The target is an antibiotic biosynthesis monooxygenase from Pontixanthobacter: MITVIGKIKLPVDQVEKAREALVKAVAATRAEEGCIEYNFAEDVTEPGVLRISEVWDSKERLAPHFKSAHMVEFMTVAATLDVTERKVTMYEVSGSTPL

The starting binder is a nanobody: QVQLQESGGGLVQAGGSLRLSCAVSGSISNIEYEGWYRQAPGKQREFVASIIFGRNLAYRDSVKGRFTISRDNAKNTVYLQMNSLKPEDTAVYYCNARKGPGSLLYGGDEYWGQGTQVTVSS

Here is the predicted structure of the unmutated complex.
Amino acid sequence: MITVIGKIKLPVDQVEKAREALVKAVAATRAEEGCIEYNFAEDVTEPGVLRISEVWDSKERLAPHFKSAHMVEFMTVAATLDVTERKVTMYEVSGSTPL
Amino acid sequence: QVQLQESGGGLVQAGGSLRLSCAVSGSISNIEYEGWYRQAPGKQREFVASIIFGRNLAYRDSVKGRFTISRDNAKNTVYLQMNSLKPEDTAVYYCNARKGPGSLLYGGDEYWGQGTQVTVSS
Repeated sequence: MITVIGKIKLPVDQVEKAREALVKAVAATRAEEGCIEYNFAEDVTEPGVLRISEVWDSKERLAPHFKSAHMVEFMTVAATLDVTERKVTMYEVSGSTPL
Repeated sequence: QVQLQESGGGLVQAGGSLRLSCAVSGSISNIEYEGWYRQAPGKQREFVASIIFGRNLAYRDSVKGRFTISRDNAKNTVYLQMNSLKPEDTAVYYCNARKGPGSLLYGGDEYWGQGTQVTVSS
């Protein structure tokens, strides 16, 4: 099981374009086999920052995910965004406990 | 490692054309993204055009219809055909390559050329 946590930053005037593309991509990604969680959230204290949280049952799910039709479509939009900061980390997790 | 070398920049009058080339060499088997970016003096680097998985094209809105990105697979060379050039297109143009399209979002194995100057006079 893996967890992906991170952020990207883009110009505030590009957030709407990103949001529109992400609504579609997130919906399709959540239907993928092995996707446990897939979230993008706007940071309430940092305009232009999108927080990323994902949970997959294995890291072997990521290559098919990025080659999917919905992710290729999203990436053609994402390429047009002027991302200024990017920090994303994958964590390999041995277990989880609901709180 | 991946090496990128841009060429084809220069001085051109408004309305003119240039073709930029980016020679791609090194450990290239896993490159799934290639793109062109530009940076004008005092401005941030901005996206121009890209090829994703060798066939999925994207363009900045302001260049769509004027610029064409393409690839010669035999030469491992990426081209940017720039037509109907405007003074606003004046910048240093950079070639970019990434191993895996996840790097647009996740970061990671990303490579840049040294840039080529394009100057469009009015």

The site joins a helical stretch of the target, from Phe66 to Thr80, with strand residues such as Glu54 and Val88 and the loop residue Arg86. The nanobody's CDR2 and framework Phe47 lie against the helical part, while Leu104, Leu105 and Tyr106 of CDR3 extend toward the strands. Numbering runs sequentially along each chain, following no antibody scheme. Every structure and outcome here is predicted, and none is measured.

What happens when the nanobody takes Gly102Leu and Leu104Phe together? The mutant is a much poorer predicted binder. Leu102 rests on target Phe66, but position 104 loses its backbone hydrogen bond to target Arg86, and Tyr106 stops packing against target Val4 and Glu54. The added bulk may unseat the loop.

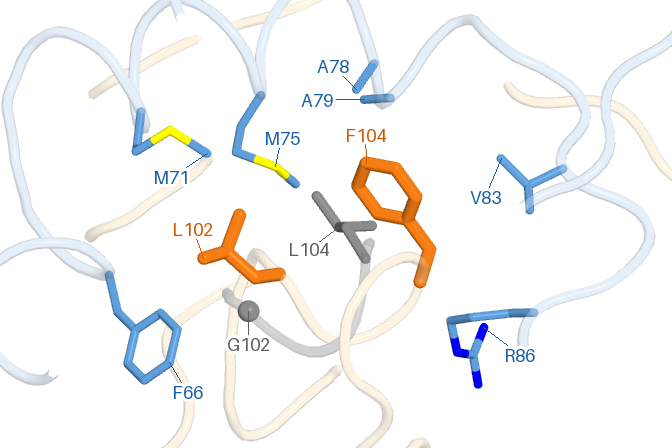
Gly102Leu and Leu104Phe, with old side chains in gray, new ones in orange, and target residues including Phe66, Met75 and Arg86 in blue. Here and below, any dashes link polar atoms that lie close in one sampled model; the description keeps to bonds found in a majority of the models.

How does Tyr33Arg fare alongside Arg98Tyr? The pair is computed to be strongly unfavorable. Originally, Tyr33 grazes target Ala79, and Arg98 sits near the like charge of target Arg86. Removing that repulsion sounds helpful, but the mutant cannot be placed reliably, so its contacts offer no explanation.

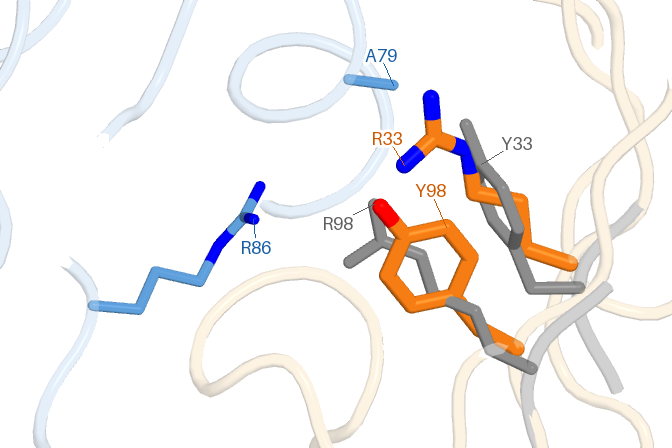
Tyr33Arg and Arg98Tyr with target Ala79 and Arg86.

What about Phe53Ser with Gly107Asn? This mutant is predicted to bind far more weakly. In CDR2, serine gives up the ring's contacts with target Lys67 and Val72. Asn107 gains a hydrogen bond to the backbone of target Val88, but Tyr106 loses packing on target Glu54. The lost packing plausibly outweighs the new bond.

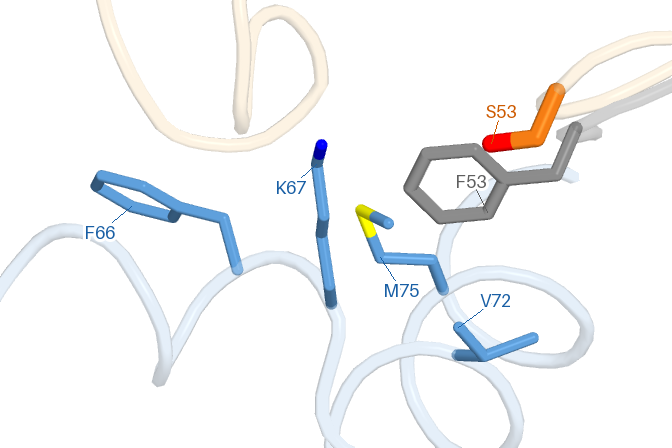
Phe53Ser with target Phe66, Lys67, Val72 and Met75.

What does Leu105Tyr do alone? It is predicted to destabilize the complex. Leucine touches target Ile8 on a strand, whereas tyrosine meets target Phe74 on a helix. A long ring with a polar tip may fit these nonpolar surroundings poorly.

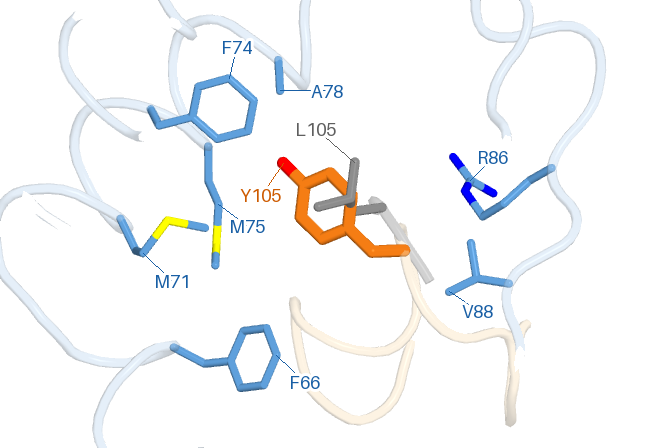
Leu105Tyr with target Phe74, Met75 and Ala78.

Which way do Ala58Ser and Ser103Ile move the design? They make it a poorer predicted binder. Ser58 keeps alanine's contact with target Thr76 and adds a hydrogen bond to its backbone, while position 103 goes from brushing target Arg86 to resting on target Ala79. These apparent gains do not explain the decline.

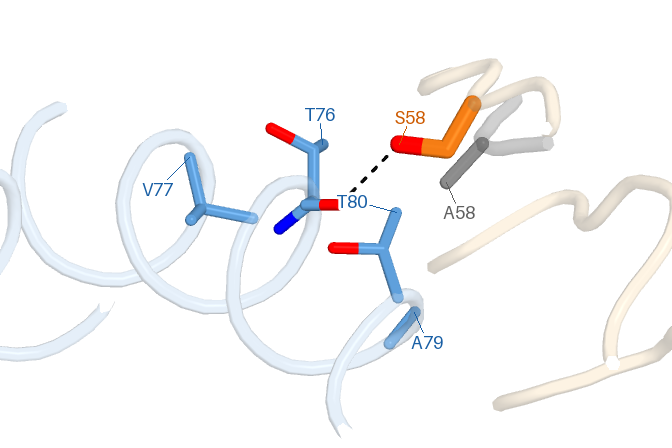
Ala58Ser with target Thr76, Ala79 and Thr80.

What should we expect from Leu105Ile? The substitution is computed to be favorable, and this mutant replaces the starting nanobody as the working design. The side chain trades target Ile8 for target Phe74 and Met75. Since tyrosine also reaches Phe74, that contact alone is not enough; isoleucine's compact, branched shape probably fits better.

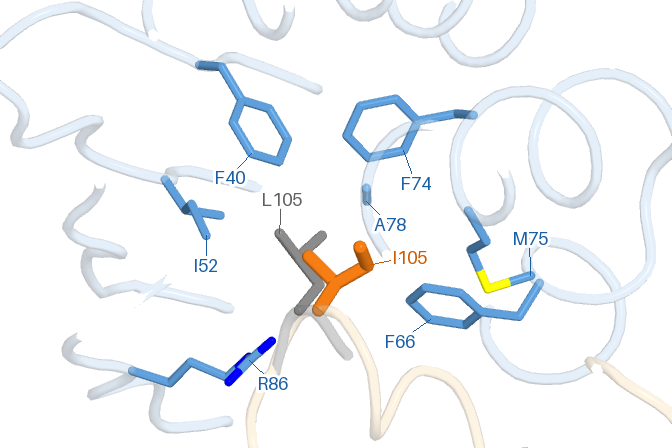
Leu105Ile with target Phe40, Phe74, Met75 and Ala78.

With Ile105 in place, what comes of Gly102Val and Gly107Met? Predicted binding is much weaker. Met107 leans on target Arg86, which glycine only skims, but Val102 finds little to hold. Meanwhile Leu104 leaves target Ala79 and Ile105 leaves target Phe74, suggesting a costly rearrangement of the loop.

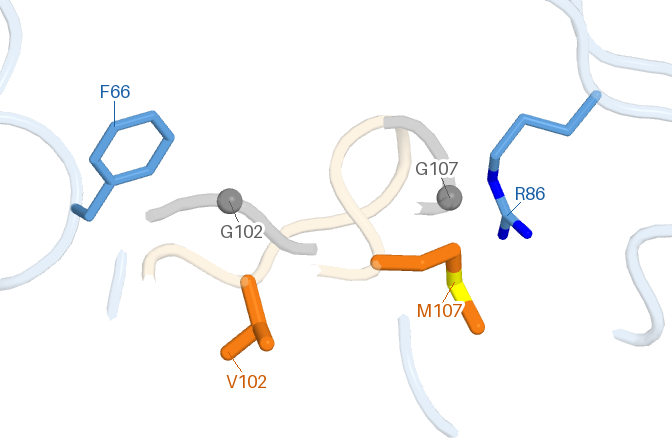
Gly102Val and Gly107Met with target Phe66 and Arg86.

And if the substitutions are Gly102Met and Tyr106Leu? They are predicted to destabilize the complex greatly. Met102 gains packing on target Phe66, Met71 and Met75. But where Tyr106 touches target Val4, Phe66 and Val88 and hydrogen-bonds to target Glu54, leucine retains only Val88. Losing the ring and its hydroxyl is the likelier cause.

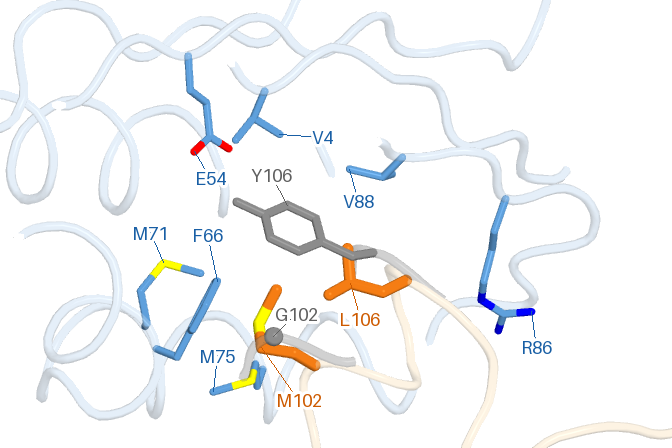
Gly102Met and Tyr106Leu with target Val4, Glu54, Phe66 and Val88.

How does Tyr106Leu behave when paired with Pro101Met? This too is a far poorer predicted binder than the working design. Met101 reaches target Met75, and Leu106 contacts target Phe66 and Val88, but leucine cannot hydrogen-bond to target Glu54. Suspicion falls on the shared Tyr106Leu, though neither mutant isolates it.

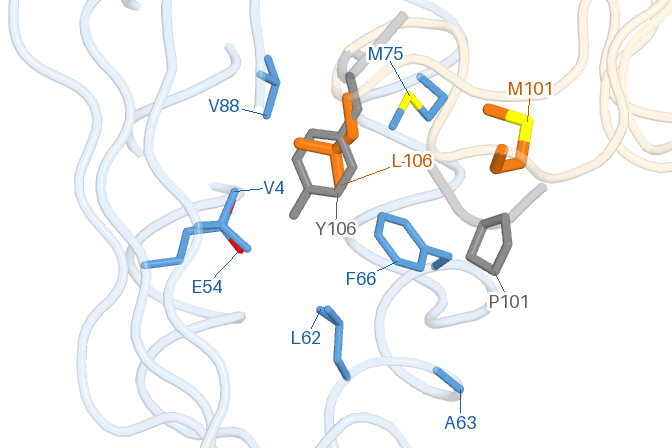
Pro101Met and Tyr106Leu with target Glu54, Phe66, Met75 and Val88.

What is the effect of Phe53Ile with Pro101Ser? The combination is computed to be very unfavorable. In the working design, Phe53 spans target Phe66, Lys67, Val72 and Met75, while isoleucine reaches only Val72. Ser101 adds a hydrogen bond to the backbone of target Phe66, apparently too little to compensate.

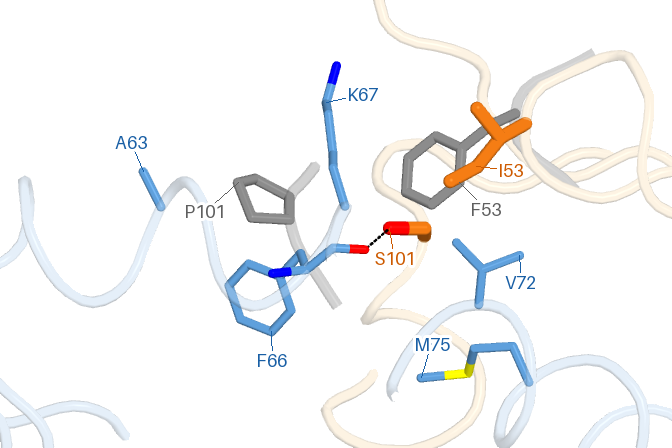
Phe53Ile and Pro101Ser with target Phe66, Lys67, Val72 and Met75.

Where do Pro101Tyr and Gly102Tyr take us? The mutant is predicted to bind more tightly and becomes the working design. Proline and glycine scarcely meet target Phe66, whereas both tyrosines pack against it. Tyr101 also hydrogen-bonds to its backbone and covers target Met71, Val72 and Met75. Elsewhere, Tyr106 gains a hydrogen bond to target Tyr38, and Phe53 releases target Phe66 and Lys67. Broad rings seem to suit this hydrophobic patch, though the credit belongs to the pair.

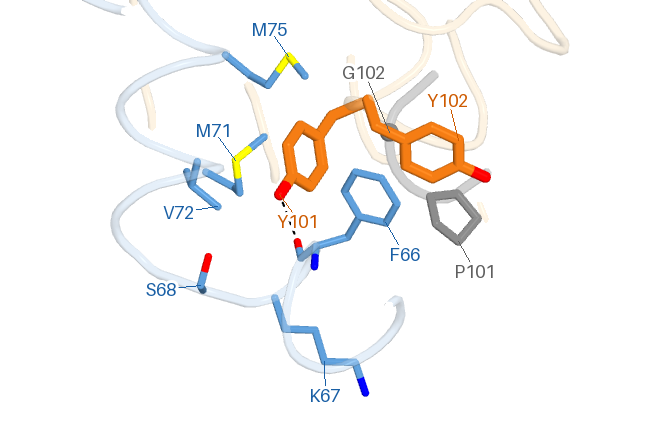
Pro101Tyr and Gly102Tyr, with the old binder laid onto the new pose, beside target Phe66, Met71, Val72 and Met75.

How does the site respond to Ser103Asp and Tyr106Glu? The complex is predicted to be much less stable. Position 103 loses its backbone hydrogen bond to target Arg86, position 106 loses its packing and its bonds to target Tyr38 and Glu54, and the binder shifts. A carboxylate is probably unwelcome among nonpolar residues and beside the acidic Glu54.

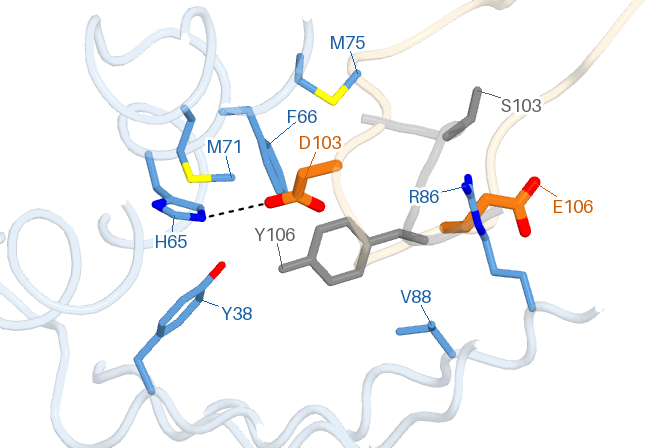
Ser103Asp and Tyr106Glu with target Tyr38, Phe66, Arg86 and Val88.

What follows from Tyr101Ser alone? Predicted binding is about the same, and the working design keeps tyrosine. Serine sheds much of the ring's packing but preserves the hydrogen bond to the backbone of target Phe66. Although Ile105 loses contacts, Phe53 gains target Lys67 and Met75, and binder Glu32 forms a salt bridge with that lysine. The ring may be dispensable when neighbors compensate.

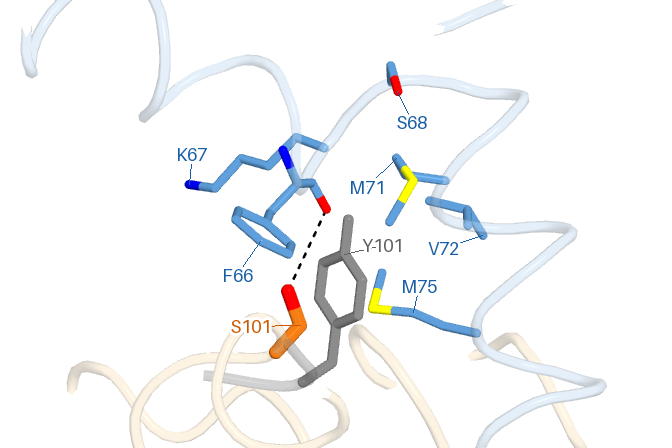
Tyr101Ser with target Phe66, Lys67, Met71 and Met75.

What do Leu57Ile and Gly100Asn bring? They give a better predicted binder, and both enter the working design. Position 57 only grazes target Thr76 before and after, and position 100 has no lasting target contact in either form. The contacts leave this gain unexplained.

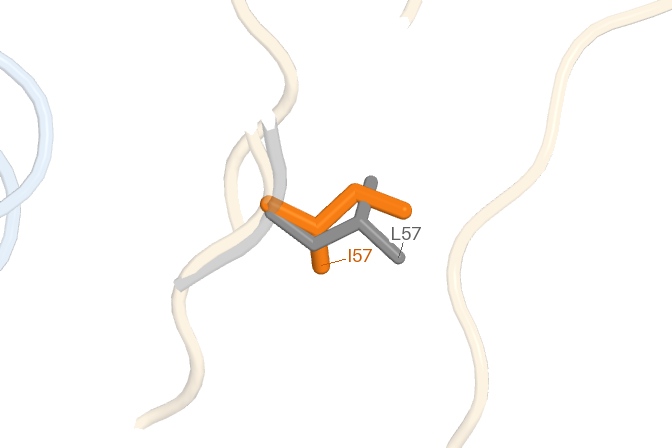
Leu57Ile, with no target residue close enough to be drawn.

How about Ile52Ser and Ala58His in the nanobody's CDR2? Together they are computed to be highly unfavorable. Serine loses isoleucine's hold on target Met75 and Thr76. His58 adds target Thr80, and binder Arg60 forms a salt bridge with target Asp82, but Phe53 and Asn56 both leave target Val72. CDR2 seems to sit less snugly on the helix.

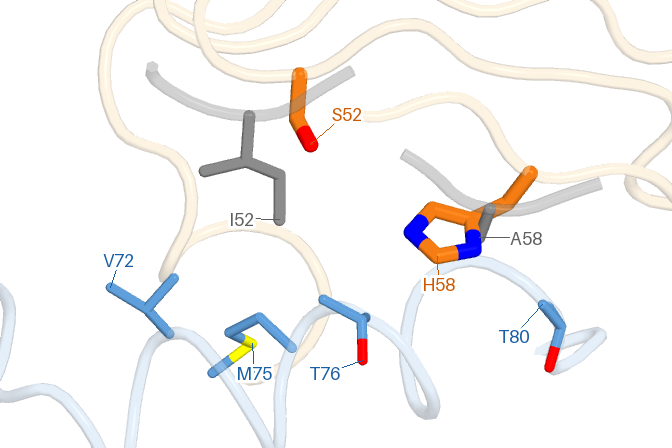
Ile52Ser and Ala58His with target Val72, Met75, Thr76 and Thr80.

What difference, if any, does Tyr101Phe make? The mutant is predicted to bind more weakly. The ring packs against the same residues, but without the hydroxyl its hydrogen bond to the backbone of target Phe66 disappears. Ser103 also loses its backbone bond to target Arg86. Read beside Tyr101Ser, this suggests that the hydroxyl matters more than the ring.

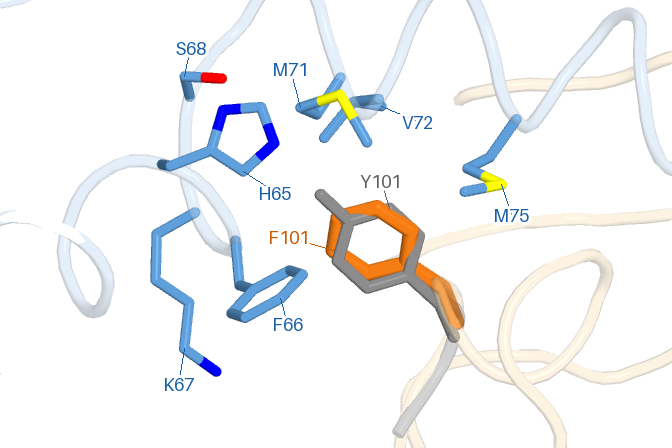
Tyr101Phe with target Phe66, Met71, Val72 and Met75.

What if the nanobody carries Ile52Val and Asn56Tyr? It becomes a much poorer predicted binder. The shorter valine loses target Met75 and hardly reaches target Thr76, while Tyr56 simply keeps asparagine's contact with target Val72. The Ser103 bond to target Arg86 goes too. As with Ile52Ser, reduced reach is a plausible cause, but the partner substitution may contribute.

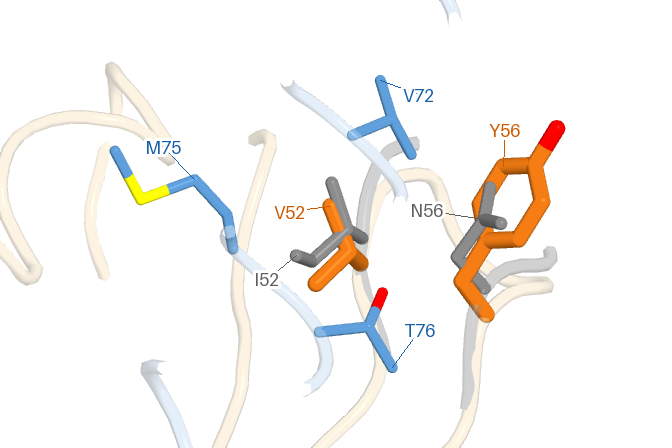
Ile52Val and Asn56Tyr with target Val72, Met75 and Thr76.

The best design overall carries Leu57Ile, Gly100Asn, Pro101Tyr, Gly102Tyr and Leu105Ile, and is predicted to bind far more tightly than the starting nanobody: QVQLQESGGGLVQAGGSLRLSCAVSGSISNIEYEGWYRQAPGKQREFVASIIFGRNIAYRDSVKGRFTISRDNAKNTVYLQMNSLKPEDTAVYYCNARKNYYSLIYGGDEYWGQGTQVTVSS

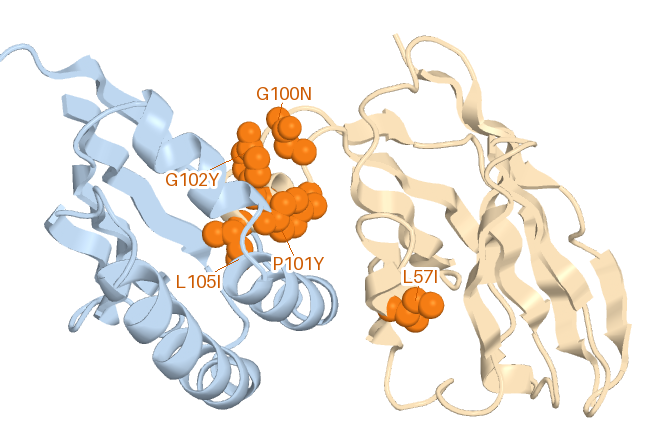
The whole final complex, with the target in pale blue, the binder in pale orange, and side chains that differ from the start as orange spheres.

So what does this target want from a binder? The predictions favor a CDR3 that combines hydrophobic packing with well-placed hydrogen bonds. At 106, that means tyrosine, with its ring against target Phe66 and Val88 and hydrogen bonds to target Tyr38 and Glu54. At 105, it means isoleucine against target Phe74 and Met75, and at 101, a hydroxyl that reaches the backbone of target Phe66. Tyr102 adds packing, while the backbones of Ser103 and Leu104 hold target Arg86. In CDR2, paired substitutions point toward keeping a full-length aliphatic Ile52, an aromatic Phe53 and a small Ala58. Ile57 and Asn100 are favored together, for reasons that remain unclear.

The predictions disfavor tyrosine at 105 and phenylalanine at 101, along with combinations that shrink binder residues 52 or 53, replace Tyr106 or Gly107, or put acids at 103 and 106. Across these mutants, a new contact seldom makes up for disturbing the ones that already carry the interface.